Side-chain changes in a minibinder against a DUF4143 domain

The site on this DUF4143 domain-containing protein from Bacteroidales poses a problem of fitting nonpolar surfaces together. Its helices present leucines and a tryptophan, bordered by polar and charged groups. A binder has to cover the greasy part without crowding it, and without burying polar atoms that have no partner. The structures and binding effects described here are all model predictions, not experimental findings.

Target sequence: MLLENLVAIQLFRIYGHDFDNGRVFFYHDGYEVDFYIPDDELAIQVSCSLRDEETRKRETEALQKLPHRLSCRRRLILTYDEEETISDKHGTIEVLPVWKWLLEVTQ

Starting binder, 84 residues: MTVEERAERLRAARARLGDLLPGSDSIIAGAASLSDDELDRLRDVGAIMLRDIERENPGALTEEDVRDYLDALAEFVEAVKASR

Here is the predicted structure of the unmutated complex.
């Protein structure tokens, strides 16, 4: 099943526990970005693998379009076991295995 | 422990962990770059991932499977720390 559900649970633990709902968003307007966190200017795509070229293109292009609409300080693709840095005109997109991301966000 | 004994411990811990869940290879490959503090927190990360597997696949993991994985992860963490 999907890493997206695991990621959502952790994001709501971090950001959605406070009084102000609306700290974690789904972006959907011609393309999709799974999570956007305005407070950190953080965009996250979740995909078990980027080995499929159509999937890789869709996930990467969405994160390349998003900075035209929303401020992005960090753009992540969370995967099961892939790690990569993708450079573009907006900076970098980090591809991380979800276990590394979990180390960053849990204590 | 001797250098040889620590190396054997690490090899055995890698093999055990790799046999238990298909995604462990990424953790095993990346562990060398983690601080001791990050290694200690990796146990909690393992528990989170197991809870996700159980939630998405009810009945896929027995209590023994969960215990075996967490024990293997704990031993792997200690073996990596001991090798430094």

At the start, binder helix 2 lies against the target's Asp81 and Trp99. Helix 3 runs across the target's Trp99, Leu102 and Leu103 and continues to its Asn5, Leu6 and Ile9. Each mutant is made from the working design, the best so far, and is compared with it. Changes are always to the binder.

1. Ile27→Tyr and Ile48→Lys are made together. Ile27, in helix 2, rests on the target's Trp99, and Ile48, in helix 3, on its Leu6 and Leu102. Predicted affinity falls steeply, and the starting sequence remains the working design. No reliable pose emerges. A larger ring beside the tryptophan or a charge against the leucines could each be responsible.

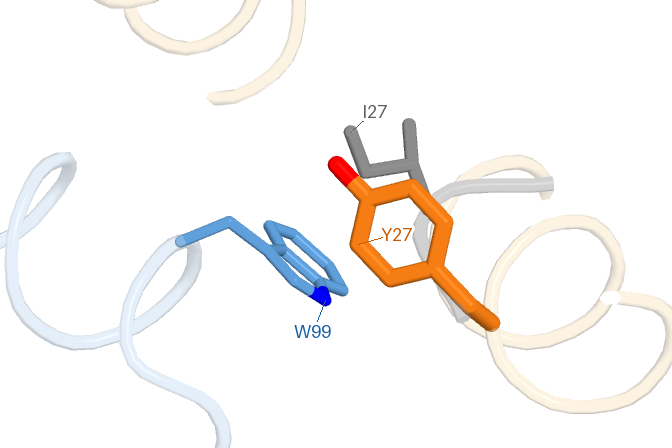
Ile27→Tyr overlaid on the earlier pose near target Trp99, with the old side chain gray, the new one orange and target residues blue. These views use one predicted model apiece and draw its polar contacts as dashes; the text counts only contacts that most of the models share.

2. Ser26→Tyr and Gly30→Leu both enlarge residues in helix 2. Ser26 lies against the target's Asp81 and hydrogen-bonds to its Trp99, which Gly30 only grazes. The predicted effect is strongly negative, and the pair is dropped. The binder has no dependable placement. Added bulk plausibly holds the helix off the tryptophan, and a tyrosine hydroxyl would reach too far to replace that of serine.

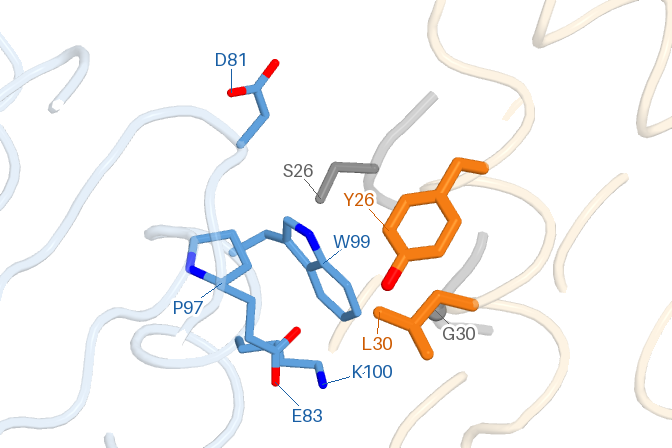
Ser26→Tyr and Gly30→Leu overlaid on the earlier pose, with target Asp81, Pro97 and Trp99 among the residues drawn.

3. Ser24→Val and Ile27→Met are also in helix 2. Ser24 has no lasting contact with the target, while Ile27 leans on target Trp99. The mutant outperforms in silico and becomes the working design. Val24 stays clear of the target, and Met27 keeps the tryptophan contact. In helix 3, Ile48 trades target Leu102 for Thr106, and Asp52 gains packing on target Ile9 and a hydrogen bond to Gln10. Flexible methionine may fit the indole ring better and let the binder settle differently, but the two changes cannot be separated.

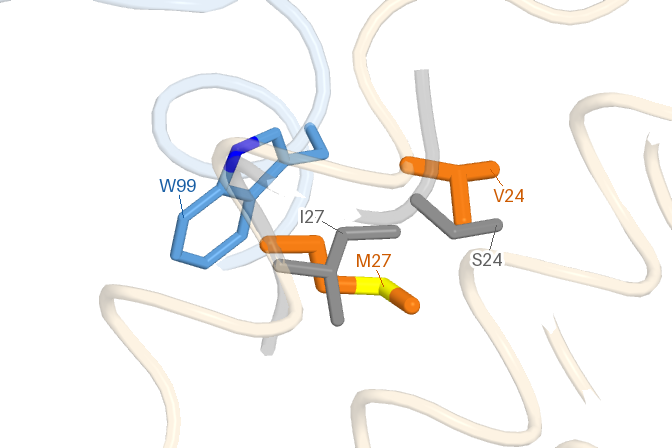
Ile27→Met and Ser24→Val, shown with target Trp99.

4. Leu42→Phe alters a helix 3 residue that sits on both Trp99 and Leu103 of the target. The modelled interaction gets much weaker, so leucine stays. Phe42 still meets the tryptophan but loses Leu103, and binder Ile48 comes away from target Thr106. Both side chains are hydrophobic, which suggests that shape matters here: a flat, rigid ring seems unable to fill the space as leucine does.

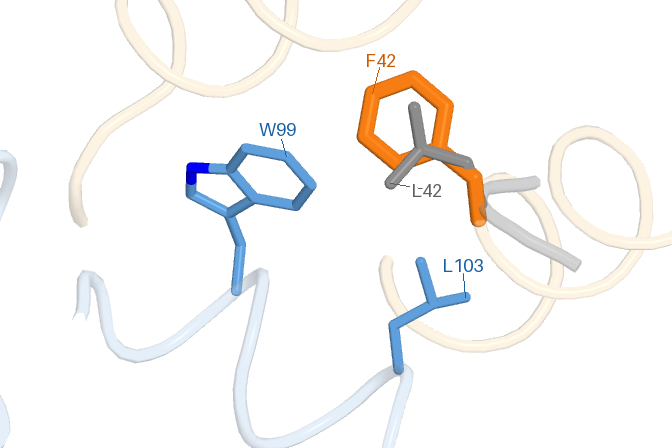
Leu42→Phe beside target Trp99 and Leu103.

5. Asn57→Asp puts a charge in the loop after helix 3, where the asparagine makes no regular target contact. Predicted affinity is essentially unchanged, and the change is not kept. Asp57 is no more engaged, although neighboring Glu56 now touches target Leu2. The position probably lies too far outside the interface for this swap to matter.

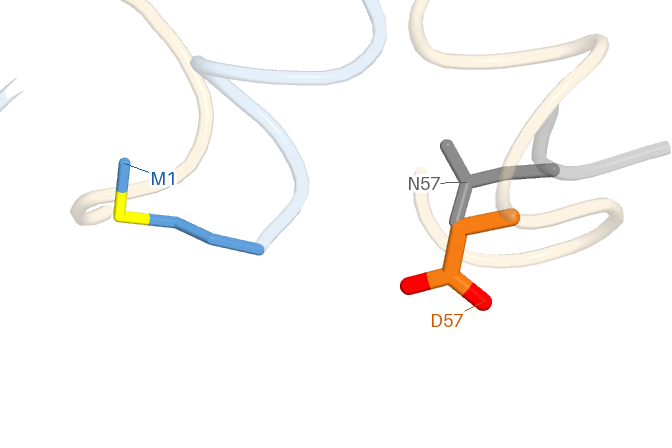
Asn57→Asp, shown with target Met1.

6. Val45→Trp and Arg51→Glu are combined in helix 3. Val45 nestles against the target's Leu102 and Leu103, and Arg51 lies near the like charge of its Arg13. This mutant underperforms in silico and is set aside. Trp45 leaves the leucines for target Gln10 and Thr106, while Glu51 finds no steady partner. Binder Arg41 gains a hydrogen bond to Thr106 and Met49 reaches target Leu6, but Ile48 loses Thr106. The tryptophan may be too large for the valine's place, at a cost that relieving the charge repulsion does not repay.

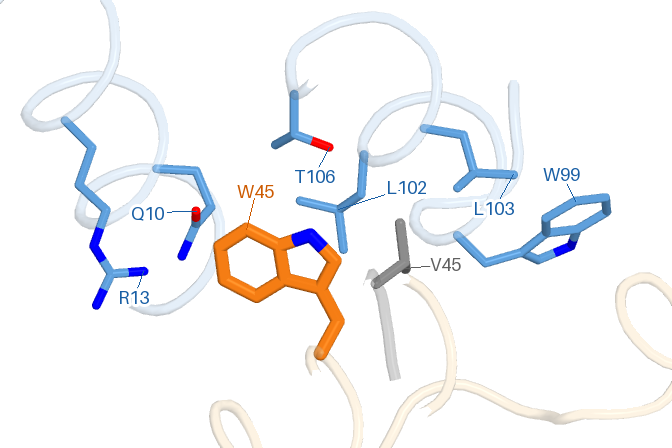
Val45→Trp among target residues including Gln10, Leu102, Leu103 and Thr106.

7. Glu38→Asp and Arg41→Tyr lie early in helix 3. Glu38 brushes target Leu103, whereas Arg41 packs against that residue and hydrogen-bonds to its backbone. A large drop in predicted affinity follows, and neither change is retained. The complex has no well-defined arrangement. Arginine can lay its aliphatic stem on a leucine while donating to a carbonyl, a double role that tyrosine may not reproduce. The shortened acid could also contribute.

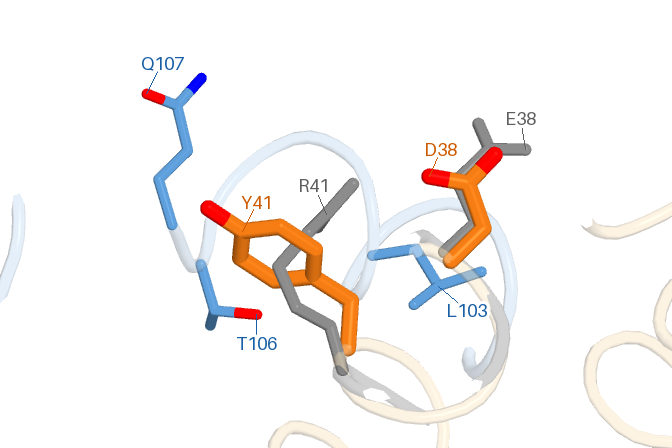
Arg41→Tyr and Glu38→Asp overlaid on the earlier pose, with target Leu103, Thr106 and Gln107.

8. Leu20→Ile and Leu42→Ile each replace a leucine with its isomer. Leu20 is in a loop and makes no persistent target contact, while Leu42 bridges the target's Trp99 and Leu103. The predicted effect is heavily negative, leaving the working design as it is. No trustworthy pose is found. Isoleucine branches closer to the backbone, which could spoil the fit at 42, though an effect of position 20 on the binder's own fold is also possible.

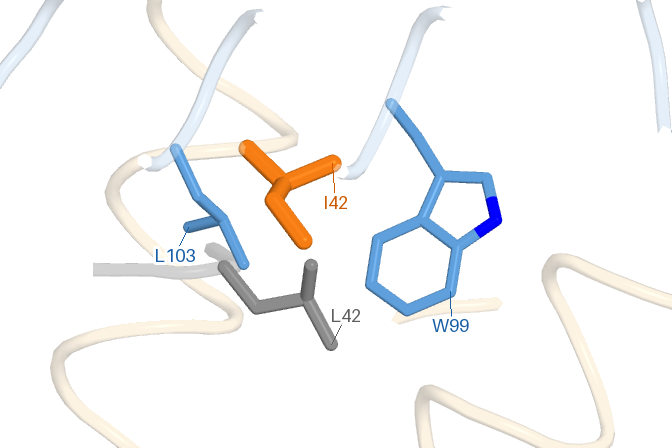
Leu42→Ile with target Trp99 and Leu103.

9. Gly23→Ala adds a methyl group in the loop before helix 2, where glycine lightly touches the target's Tyr80, Asp81 and Trp99. The modelled interaction weakens, and alanine is not adopted. Ala23 packs against Asp81, while binder Ile48 loses target Thr106. These contacts do not clearly explain the result.

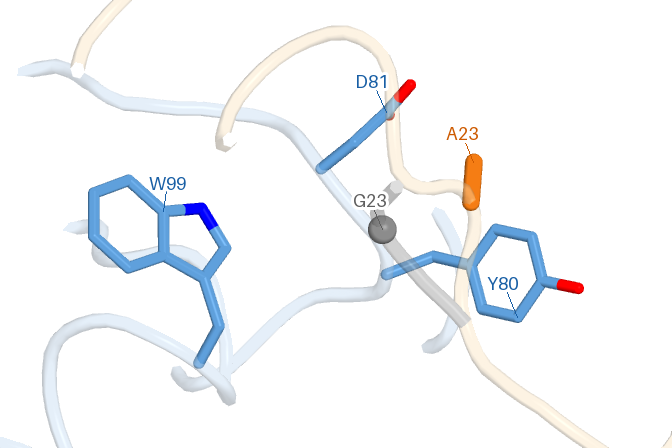
Gly23→Ala near target Tyr80, Asp81 and Trp99.

10. Gly23→Pro comes with Asp52→Gln. Gly23 skims the target around Tyr80 and Asp81. Asp52, in helix 3, touches target Ile9, hydrogen-bonds to Gln10 and forms a salt bridge with Arg13. Predicted affinity rises, and both changes enter the working design. Pro23 lies against Tyr80 and Asp81, and Gln52 gives up the aspartate's partners to rest on target Met1 and Leu6. Binder Arg55 is no longer near the like charge of Arg13, while Ile48 loses target Thr106 and Glu56 loses Ile9. Proline may stiffen the loop and meet the tyrosine ring in a way alanine cannot, and neutral glutamine may suit nonpolar neighbors. Either could account for the gain, which comes despite a lost salt bridge.

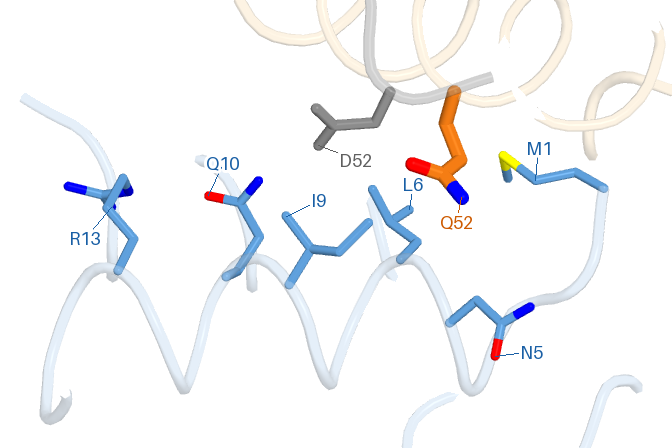
Asp52→Gln with target residues including Met1, Leu6, Ile9, Gln10 and Arg13.

11. Leu34→Ala shrinks one side chain and Met49→Trp enlarges another. Leu34, in the loop between helices 2 and 3, covers the target's Trp99 and Leu103. Met49, in helix 3, contacts its Val98, Trp99 and Leu102. The mutant underperforms by a wide margin in silico and is discarded. Ala34 no longer holds the target, and Trp49 exchanges Trp99 for Leu6. The binder shifts, with Pro23 and Asp25 losing target Asp81 as Ser26, Glu38 and Arg41 pick up contacts. Less cover over the hydrophobic patch and more bulk beside it are both plausible causes.

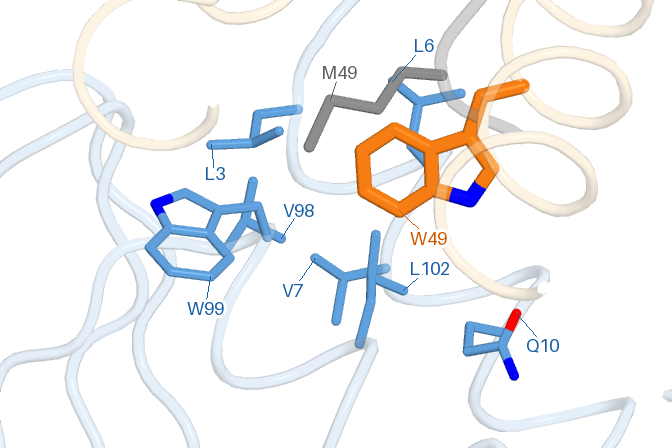
Met49→Trp among target residues including Leu6, Val98, Trp99 and Leu102.

12. Leu42→Lys introduces a charge where leucine lies on the target's Trp99 and Leu103. Predicted affinity drops sharply, and the working design keeps its leucine. No convincing pose remains. Lysine lacks leucine's branched shape, and its ammonium group would probably have to shed water in nonpolar surroundings.

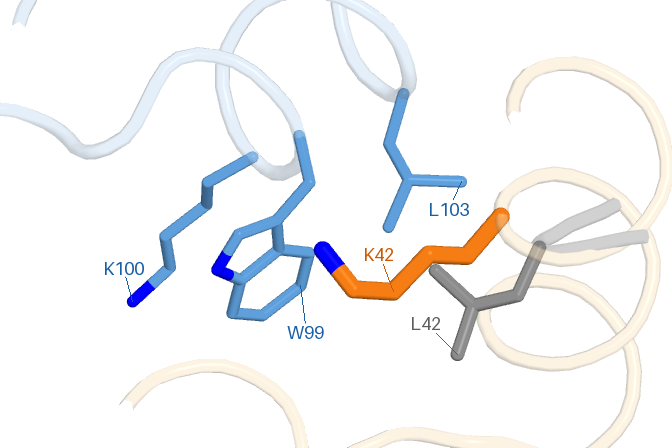
Leu42→Lys overlaid on the earlier pose, with target Trp99, Lys100 and Leu103.

13. Leu42→Asn is paired with Met49→Ile. Leu42 meets the target's Trp99 and Leu103, and Met49 its Val98, Trp99 and Leu102. The modelled interaction is far weaker, so neither change goes forward. The binder's position is left uncertain. Asparagine roughly keeps leucine's outline but puts a polar amide against a hydrophobic surface, and isoleucine may lack methionine's reach.

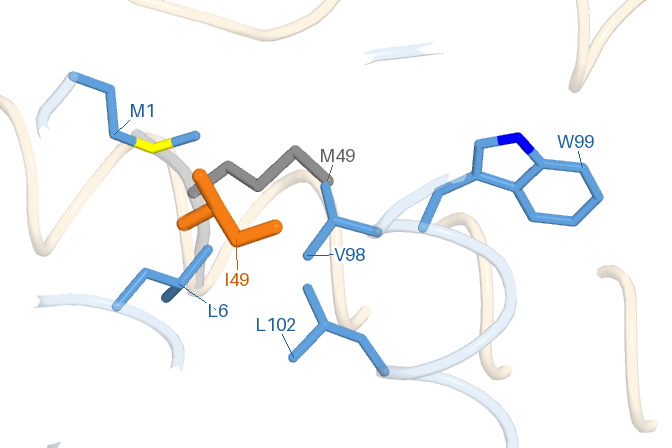
Met49→Ile overlaid on the earlier pose, with target residues including Val98, Trp99 and Leu102.

14. Arg41→Tyr and Leu42→Ile change adjacent residues. Arg41 bonds to the backbone of target Leu103 and lies against Leu103 and Gln107, while Leu42 spans target Trp99 and Leu103. Again the predicted effect is strongly negative, and the working design stands. No pose can be assigned with confidence. Both changes probably disturb the hold on Leu103, although neither has been tested alone.

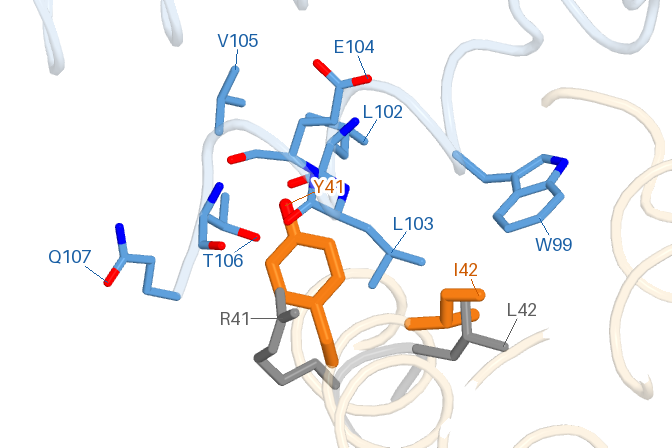
Arg41→Tyr and Leu42→Ile overlaid on the earlier pose, with target residues including Trp99, Leu103 and Gln107.

15. Val24→Gln accompanies Leu42→Ile. Val24, in helix 2, has only a glancing contact with target Asp81, and Leu42 rests on target Trp99 and Leu103. Predicted affinity falls a long way, and the mutant is not kept. Both new residues retain the old partners. However, binder Ser26 loses its packing on Asp81, and Gln52 and Ile53 move from target Met1 to Leu2. The local contacts leave the size of the loss unexplained. Isoleucine at 42 is common to this mutant and mutants 8 and 14, which points to it without proving the case.

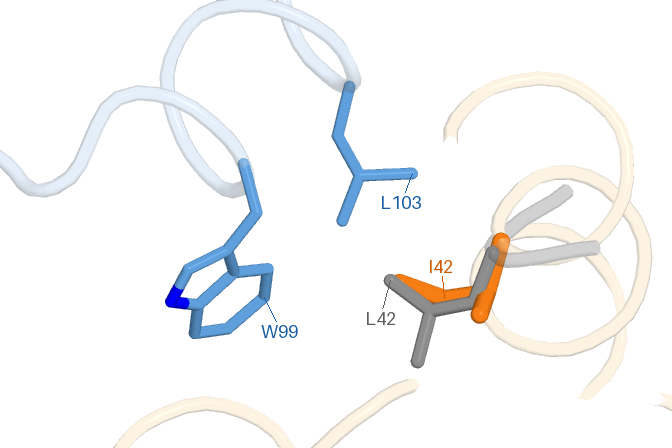
Leu42→Ile shown against target Trp99 and Leu103.

16. Asp40→Ala removes a charge from helix 3, at a position with no steady target contact. The modelled interaction gets stronger, and this becomes the working design. Ala40 does not engage the target either, so contacts offer no explanation. Alanine favors helices more than aspartate does and may steady the segment carrying the binder's Arg41 and Leu42.

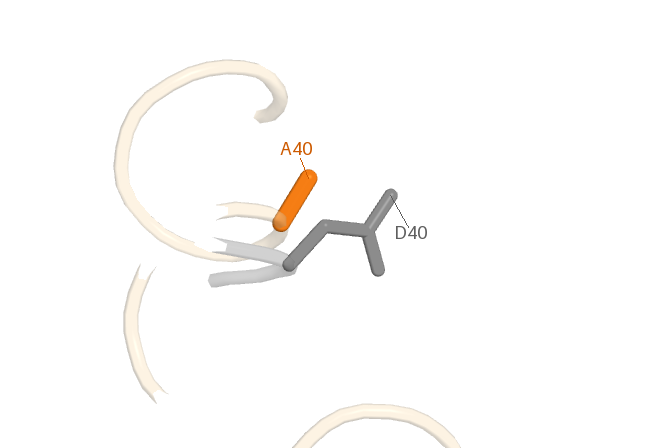
Asp40→Ala, with no target residue close enough to be drawn.

Mutant 16 is the best design overall, carrying Gly23→Pro, Ser24→Val, Ile27→Met, Asp40→Ala and Asp52→Gln. It far outperforms the start in silico, and its interface is predicted with confidence.

Final binder: MTVEERAERLRAARARLGDLLPPVDSMIAGAASLSDDELARLRDVGAIMLRQIERENPGALTEEDVRDYLDALAEFVEAVKASR

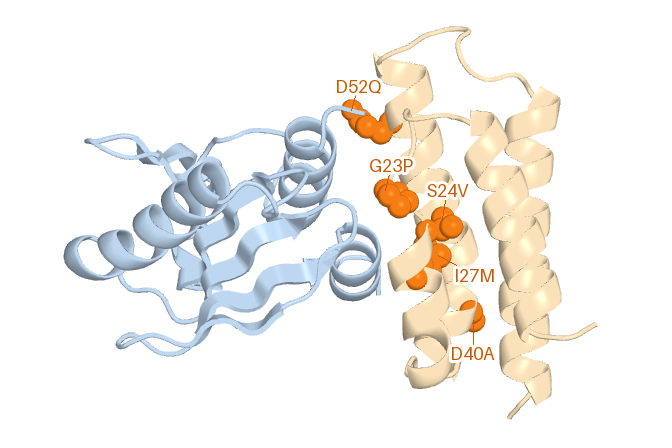
The whole final complex, with the target pale blue, the binder pale orange and side chains that differ from the start as orange spheres.

The predictions favor a closely fitted aliphatic cover for the target's Trp99, Leu102 and Leu103, supplied by the binder's Met27, Leu34, Leu42, Val45, Ile48 and Met49. The evidence is clearest for leucine at 42, where phenylalanine and lysine each sharply lower predicted affinity on their own, as does every pair containing isoleucine or asparagine there.

At the edges, the favored design keeps a small hydroxyl side chain at 26 to hydrogen-bond with target Asp81 and Trp99, and arginine at 41 to reach the backbone of target Leu103. Proline at 23 and glutamine at 52 are favored as a pair, the former beside target Asp81 and the latter on target Met1 and Leu6. Binder Glu56 secures that end with a hydrogen bond to the backbone of target Leu2, and alanine is preferred over aspartate at 40, outside the contact surface.

The predictions argue against charged or polar groups within the hydrophobic patch, and against trimming its cover at 34. They also disfavor large aromatic rings at 26, 27, 41, 42, 45 and 49, although at all of these but 42 the evidence comes only from paired changes.